The target is a CENP-V/GFA domain-containing protein from Pseudomonadota, possibly just one domain of the full protein. The site combines hydrophobic side chains on its strands with neighbouring loops and a helical edge.

Target sequence: MSIKTGHCLCGSVSYEISSPSVFSITCHCTDCQKASGSAFSINIGVPEESFNVTGDSLTKYADKGDSGLELRHYFCNKCGSPIFNEADAIPGLKIVKAGTLDDVSTFKPDTNIFCDSRMEWLTQSGKTTDFDKMPS

The binder is a nanobody that starts as: QVQLVESGGGLVQAGGSLRLSCAASGSNLGILVYGWYRQAPGKQRDFLAVISINGVTYYADSVKGRFTISRDNAKNTAYLQMNSLKVEDTAVYYCAALRVNEDLRYYWGQGTQVTVSS

The structures and binding effects described here all come from computation, so they are informed guesses rather than measurements. Residues are numbered sequentially along each chain, not by an antibody scheme. Each mutant is made from and compared with the baseline, the best design so far.

Q: Is the binder predicted to bind better with Y106R, in CDR3?

A: No, far worse. Binder Tyr106 lies against target Ile90 and Pro91, and its backbone hydrogen-bonds to that of target Ala89. With arginine, no reliable complex emerges. A flexible, charged side chain probably covers this nonpolar loop poorly.

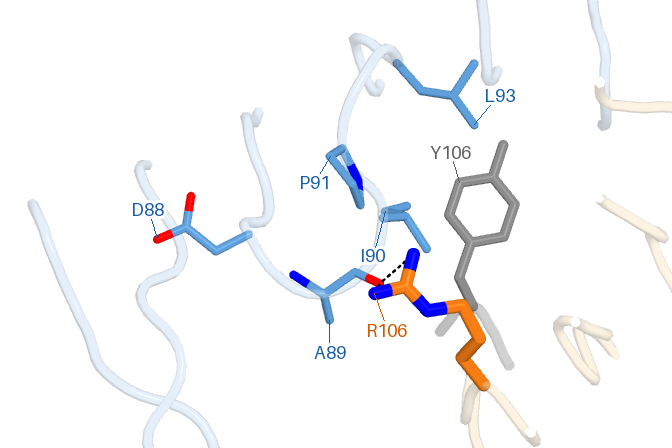
Y106R beside target Ala89, Ile90 and Pro91, with the old side chain in gray, the new one in orange and target residues in blue. Only one of the repeated predictions is pictured each time, with dashes for its possible hydrogen bonds; a bond that most other predictions lack is treated as absent in the text.

Q: With I53F in CDR2 and Y106L, is the modelled binder stronger or weaker than the baseline?

A: Weaker. Binder Ile53 rests on target Asp110, whereas Phe53 finds no consistent partner. Binder Leu106 still meets target Ile90 and Pro91 but loses the backbone bond to Ala89. Either loss could be responsible.

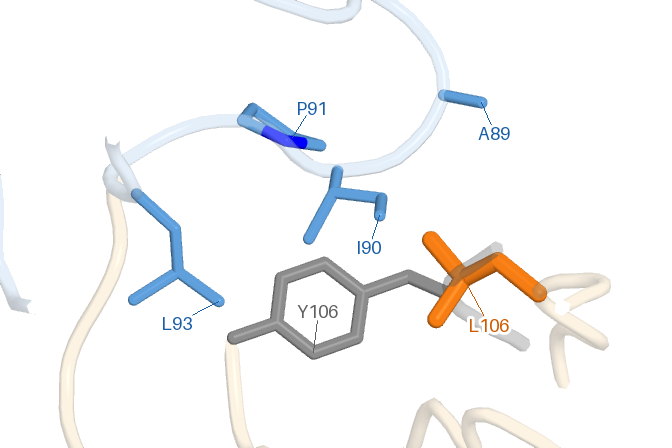
Y106L with target Ala89, Ile90, Pro91 and Leu93.

Q: Does L98Y, in CDR3, cost any predicted binding?

A: Yes, a great deal. Binder Leu98 sits against target Phe23, and the tyrosine mutant cannot be placed on the target with confidence. This hydrophobic spot may not accommodate a larger ring with a polar tip.

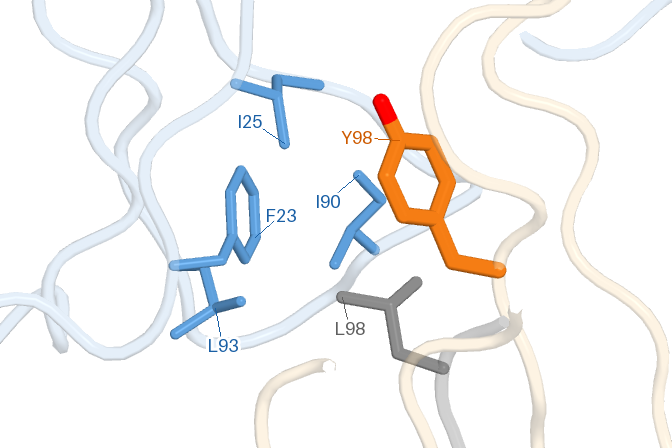
L98Y with target Phe23, Ile25, Ile90 and Leu93.

Q: Is binding expected to improve with L98P and Y106F together?

A: No, it is expected to be much worse. The baseline's contacts with target Phe23 and the loop from Ala89 to Pro91 give way to an uncertain binding mode. Proline restricts the backbone and could distort CDR3, while phenylalanine removes only a hydroxyl. That makes L98P the likelier cause, though this pair cannot prove it.

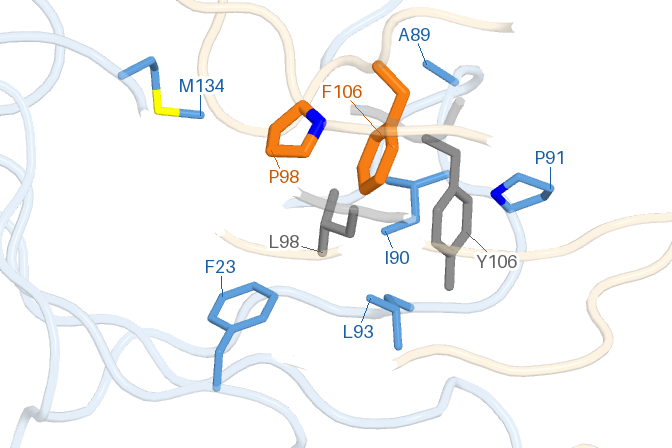
L98P and Y106F with target Phe23, Ala89, Ile90 and Pro91.

Q: Do Y58F in CDR2 and E102G in CDR3 make a stronger predicted binder or a weaker one?

A: A stronger one, and both mutations enter the baseline. Binder Phe58 keeps the tyrosine's contacts with target Ser19, Pro47, Glu49 and Ser50, so the hydroxyl seems dispensable. Binder position 102 goes from grazing target Phe114 to grazing Ile113, and binder Asp61 gains a backbone hydrogen bond to target Glu49. A less polar ring or a more flexible CDR3 might help, but their effects cannot be separated.

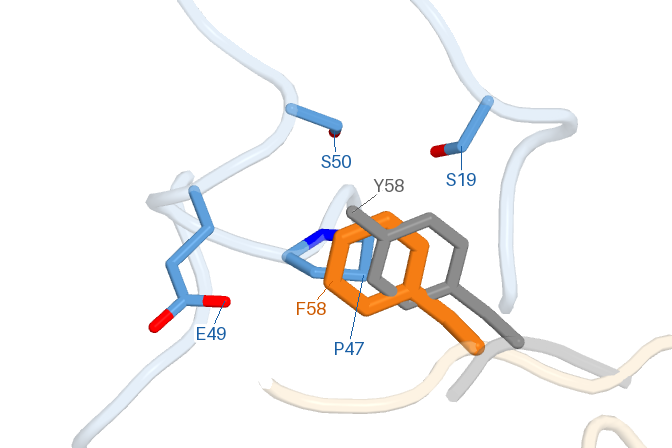
Y58F with target Ser19, Pro47, Glu49 and Ser50.

Q: Is there a computed cost in binding for G102E with Y106R?

A: Yes, a large one. Binder Gly102 only brushes target Ile113, while binder Tyr106 covers target Ile90 and Pro91. With both replaced, the nanobody has no dependable placement. Y106R alone has the same effect on the starting design, so arginine is probably enough to explain this.

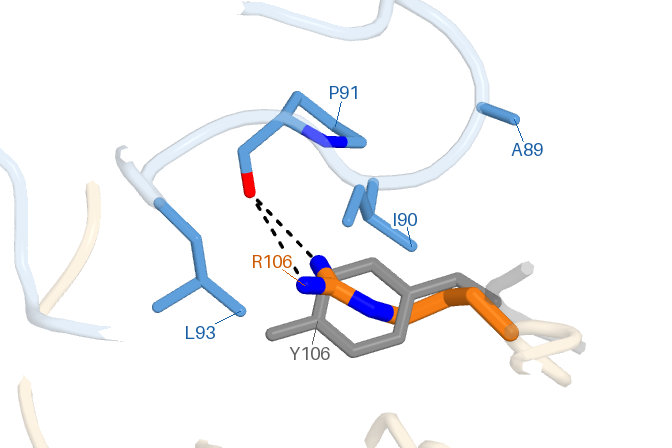
Y106R with target Ala89, Ile90, Pro91 and Leu93.

Q: Does the modelled nanobody bind better with S52V in CDR2 and N101S in CDR3?

A: No, far worse. In the baseline, binder Ser52 touches target Val22 and binder Asn101 touches target Thr111. The mutant complex is too uncertain for its contacts to be read. Branched valine may crowd the first contact, or the shorter serine may weaken the second.

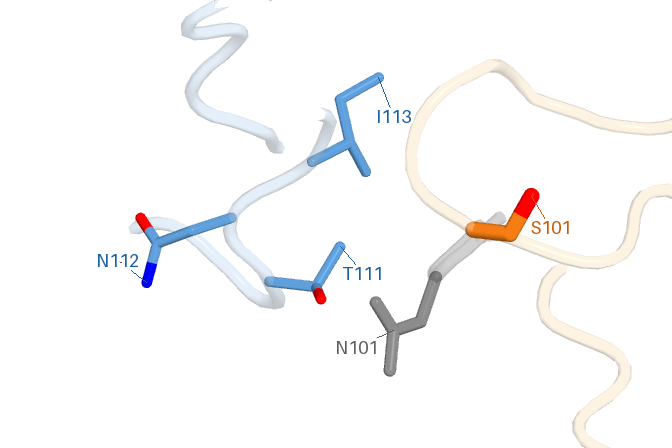
N101S near target Thr111, Asn112 and Ile113, with the mutant overlaid on the earlier design's pose.

Q: Which better describes the prediction for V100A, in CDR3: stronger binding or weaker?

A: Stronger, and this mutant becomes the baseline. Binder Val100 leans on target Phe23 and Thr111, whereas Ala100 makes a backbone hydrogen bond to Thr111. The smaller side chain plausibly lets the backbone approach.

Elsewhere, binder Val33 picks up target Phe23 and binder Leu104 picks up target Ile95. The predicted gain comes despite binder Val50 and Ile53 losing touch with target Val22 and Asp110, respectively, and binder Asp61 losing its bond to target Glu49.

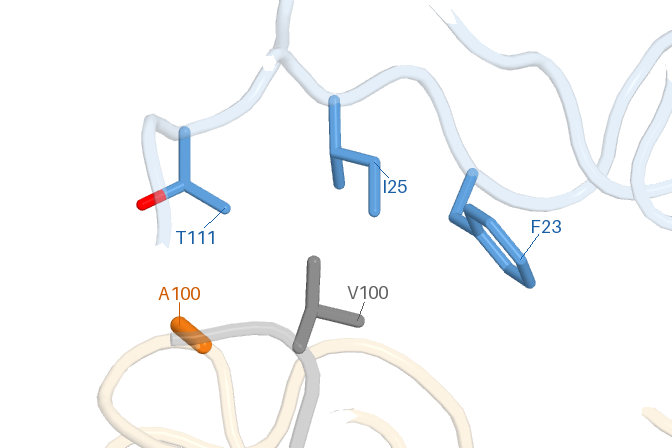
V100A with target Phe23, Ile25 and Thr111.

Q: Do V33L in CDR1 and Y59Q in CDR2 cost anything in predicted binding?

A: No, predicted binding improves, and both are carried forward. Binder Val33 contacts target Val22 and Phe23, while Leu33 contacts only Val22. Binder Tyr59 skims target Glu49, and Gln59 has no lasting contact. Meanwhile, binder Val50 returns to target Val22, binder Asn54 hydrogen-bonds to target Asp110, and binder Asp61 regains its backbone bond to target Glu49. The pair may seat CDR2 better, though neither mutation can take the credit alone.

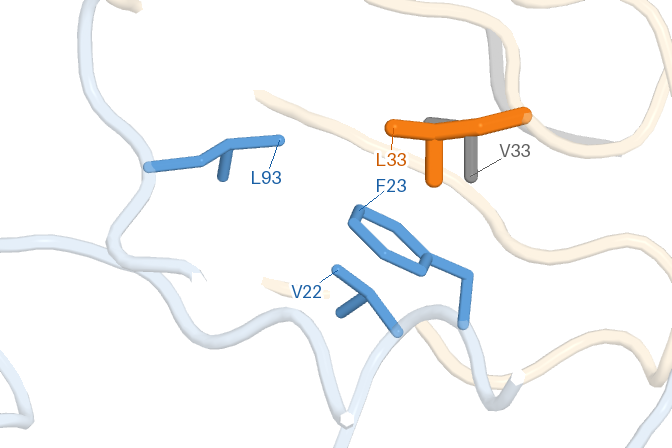
V33L with target Val22, Phe23 and Leu93.

Q: Is the binder expected to hold the target better with L98Q?

A: No, much worse. Binder Leu98 now nestles against both Phe23 and Ile90 of the target, and glutamine hardly engages either. New contacts from binder Phe47 to target Gly92 and from binder Asp61 to target Glu49 do not compensate. Together with the tyrosine and proline mutants, this suggests that the position needs both leucine's shape and its nonpolar character.

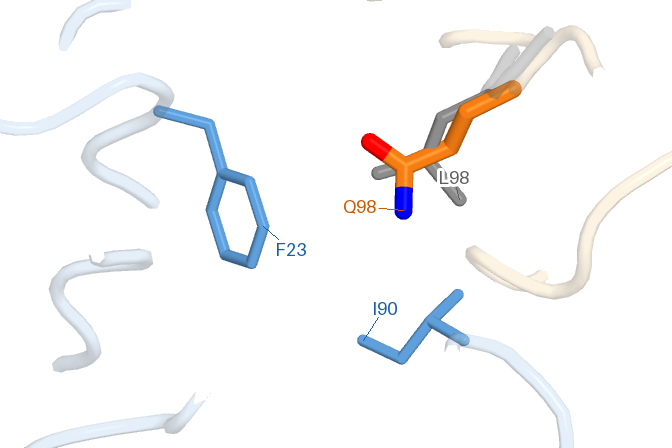
L98Q with target Phe23 and Ile90.

Q: Is the mutant carrying L33W and G102S computed to be a stronger binder or a weaker one?

A: A far weaker one. Binder Leu33 rests on target Val22, and binder Gly102 lightly touches target Ile113 and Phe114. The mutant yields no trustworthy arrangement of the two proteins. Tryptophan may be too bulky beside target Val22, although losing glycine's flexibility could also contribute.

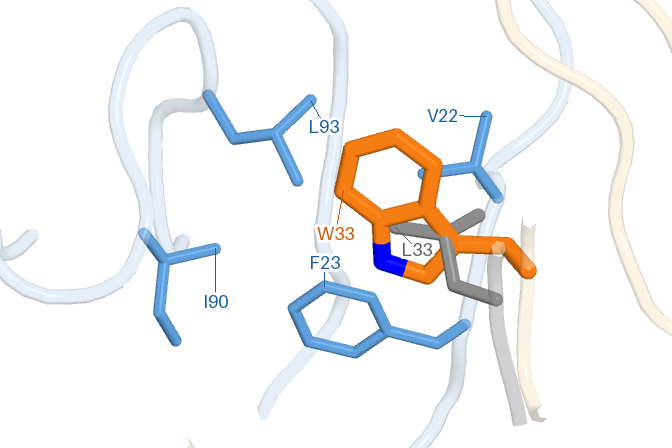
L33W with target Val22, Phe23, Ile90 and Leu93.

Q: Is any modelled binding given up with L32F, in CDR1, and Y106S?

A: Yes, a lot, and the nanobody shifts on the target. Binder Phe32 keeps the leucine's contacts with target Phe23 and Thr111 but trades Asp110 for Ile25. Binder Ser106 hydrogen-bonds to the backbone of target Ala89 but no longer covers Ile90 and Pro91.

New contacts form, including a hydrogen bond from binder Ser52 to the backbone of target Val22. However, binder Leu33, Asn54 and Val56 lose target Val22, Asp110 and Pro20, respectively. Either the added bulk in CDR1 or the missing ring in CDR3 could drive the shift.

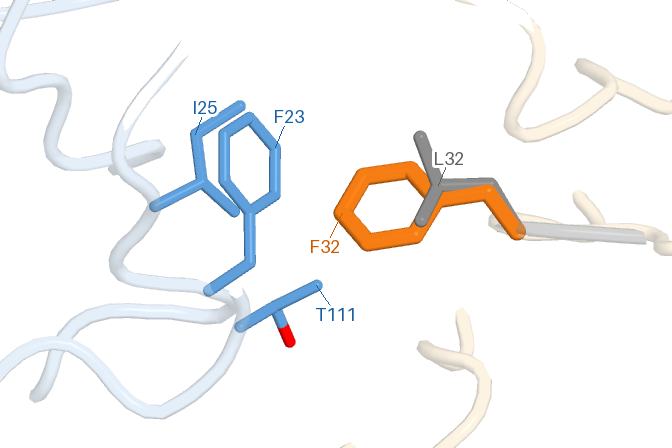
L32F near target Phe23, Ile25 and Thr111, with the old binder overlaid on the new pose.

Q: Does L33P give better predicted binding?

A: No, worse. Binder Pro33 only grazes target Val22, which leucine covers. Binder Leu32 loses target Phe23, and binder Asn54 loses its bond to target Asp110. Binder Asp103 leaves target Phe114 for a hydrogen bond to the backbone of target Asp66, bringing negative charges close together. Proline probably offers too little reach and may reshape CDR1.

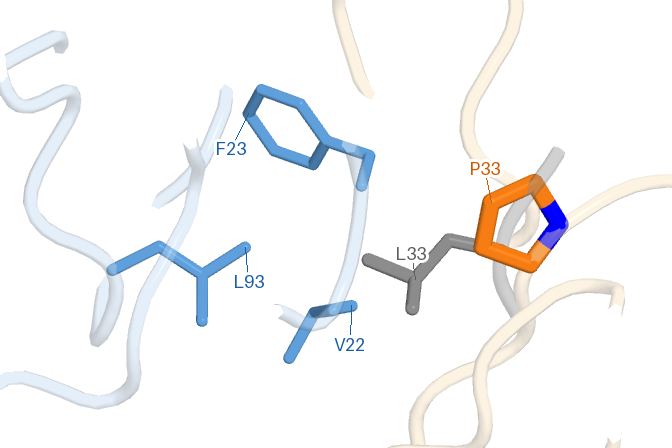
L33P with target Val22, Phe23 and Leu93.

Q: Should we expect a stronger or a weaker binder from F58I with A100V?

A: A much weaker one is predicted, in a shifted position. Binder Phe58 spans target Ser19, Pro47 and Glu49, but isoleucine reaches only Pro47. Binder Val100 lacks alanine's backbone bond to target Thr111, and binder Asp61 parts from target Glu49, losing both a hydrogen bond and a like-charge pairing. A100V undoes an earlier gain, and losing the flat ring may add to the damage.

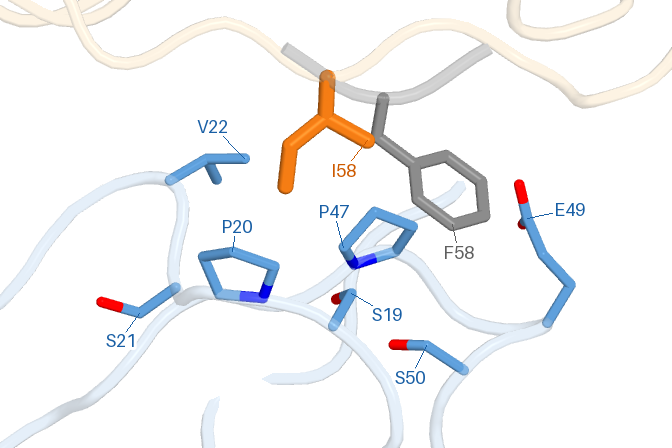
F58I with target Ser19, Pro47, Glu49 and Ser50.

Q: Does S52T carry a cost in computed binding?

A: Yes, computed binding falls. Binder Thr52 touches target Val22 as serine does, but binder Asn54 loses its bond to target Asp110 and binder Asp103 loses target Phe114. Threonine branches next to the backbone, like the valine tried earlier, which suggests that extra bulk here unsettles CDR2.

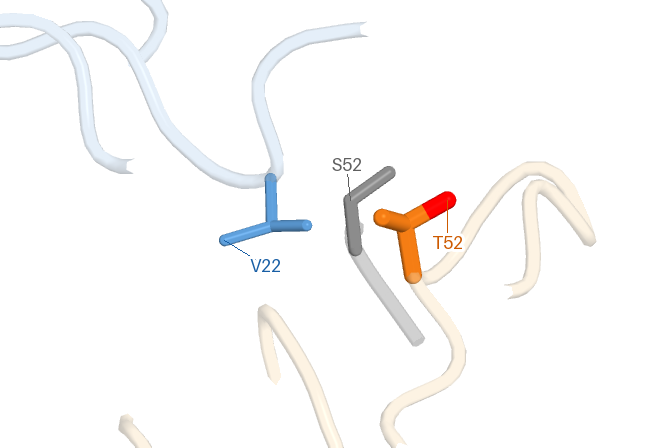
S52T with target Val22.

Q: Is the binder predicted to bind better with V56I, in CDR2, and Y106F?

A: No, about the same, so the baseline stays. Binder Ile56 keeps valine's contact with target Pro20. Binder Phe106 retains the backbone bond to target Ala89 and the packing against Ile90 and Pro91, although binder Asp103 loses target Phe114. The ring at 106 thus seems to matter more than its hydroxyl, which further implicates proline in the earlier mutant combining L98P and Y106F.

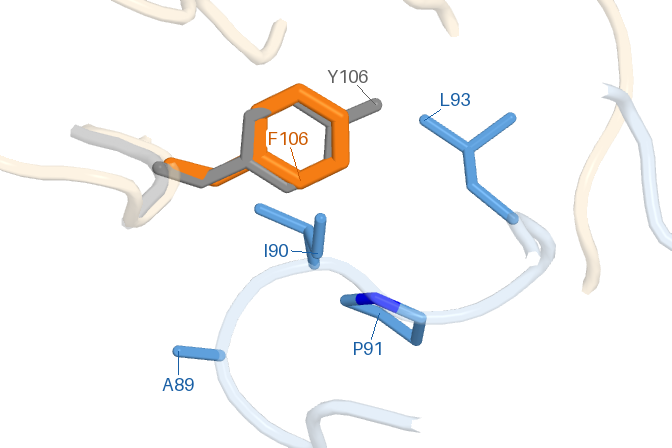
Y106F with target Ala89, Ile90, Pro91 and Leu93.

The best design overall carries V33L, Y58F, Y59Q, V100A and E102G. It is predicted to bind far better than the starting nanobody, and its interface is modelled with confidence.

Final sequence: QVQLVESGGGLVQAGGSLRLSCAASGSNLGILLYGWYRQAPGKQRDFLAVISINGVTFQADSVKGRFTISRDNAKNTAYLQMNSLKVEDTAVYYCAALRANGDLRYYWGQGTQVTVSS

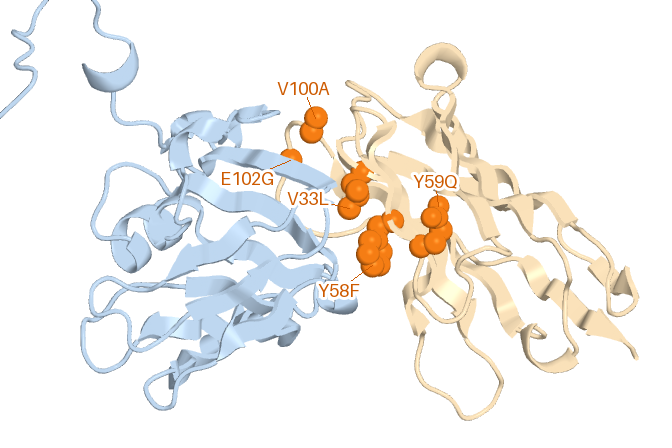
The final complex, with the target in pale blue, the binder in pale orange and the side chains that differ from the start as orange spheres.

The predictions favor a binder that covers the target's hydrophobic residues with closely fitting side chains. Binder position 98 does best as leucine, against target Phe23 and Ile90, with binder Leu32 and Leu104 also surrounding Phe23. Target Val22 suits a medium aliphatic residue at binder position 33 and a small serine at 52. Aromatic rings appear to be preferred at two further binder positions: tyrosine or phenylalanine at 106, over target Ile90 and Pro91, and phenylalanine at 58, by target Pro47. Binder framework residues Tyr37 and Trp108 also engage target Pro91.

Around this core, the predictions favor alanine at binder position 100, with its backbone bond to target Thr111, and a CDR2 that keeps Asn54 bonded to target Asp110. They argue against arginine at binder position 106, polar or bulky replacements at 98, proline at 33 and branching at 52. With less certainty, because the evidence comes from paired mutations, they also disfavor proline at 98, tryptophan at 33 and removing the ring at 58 or 106.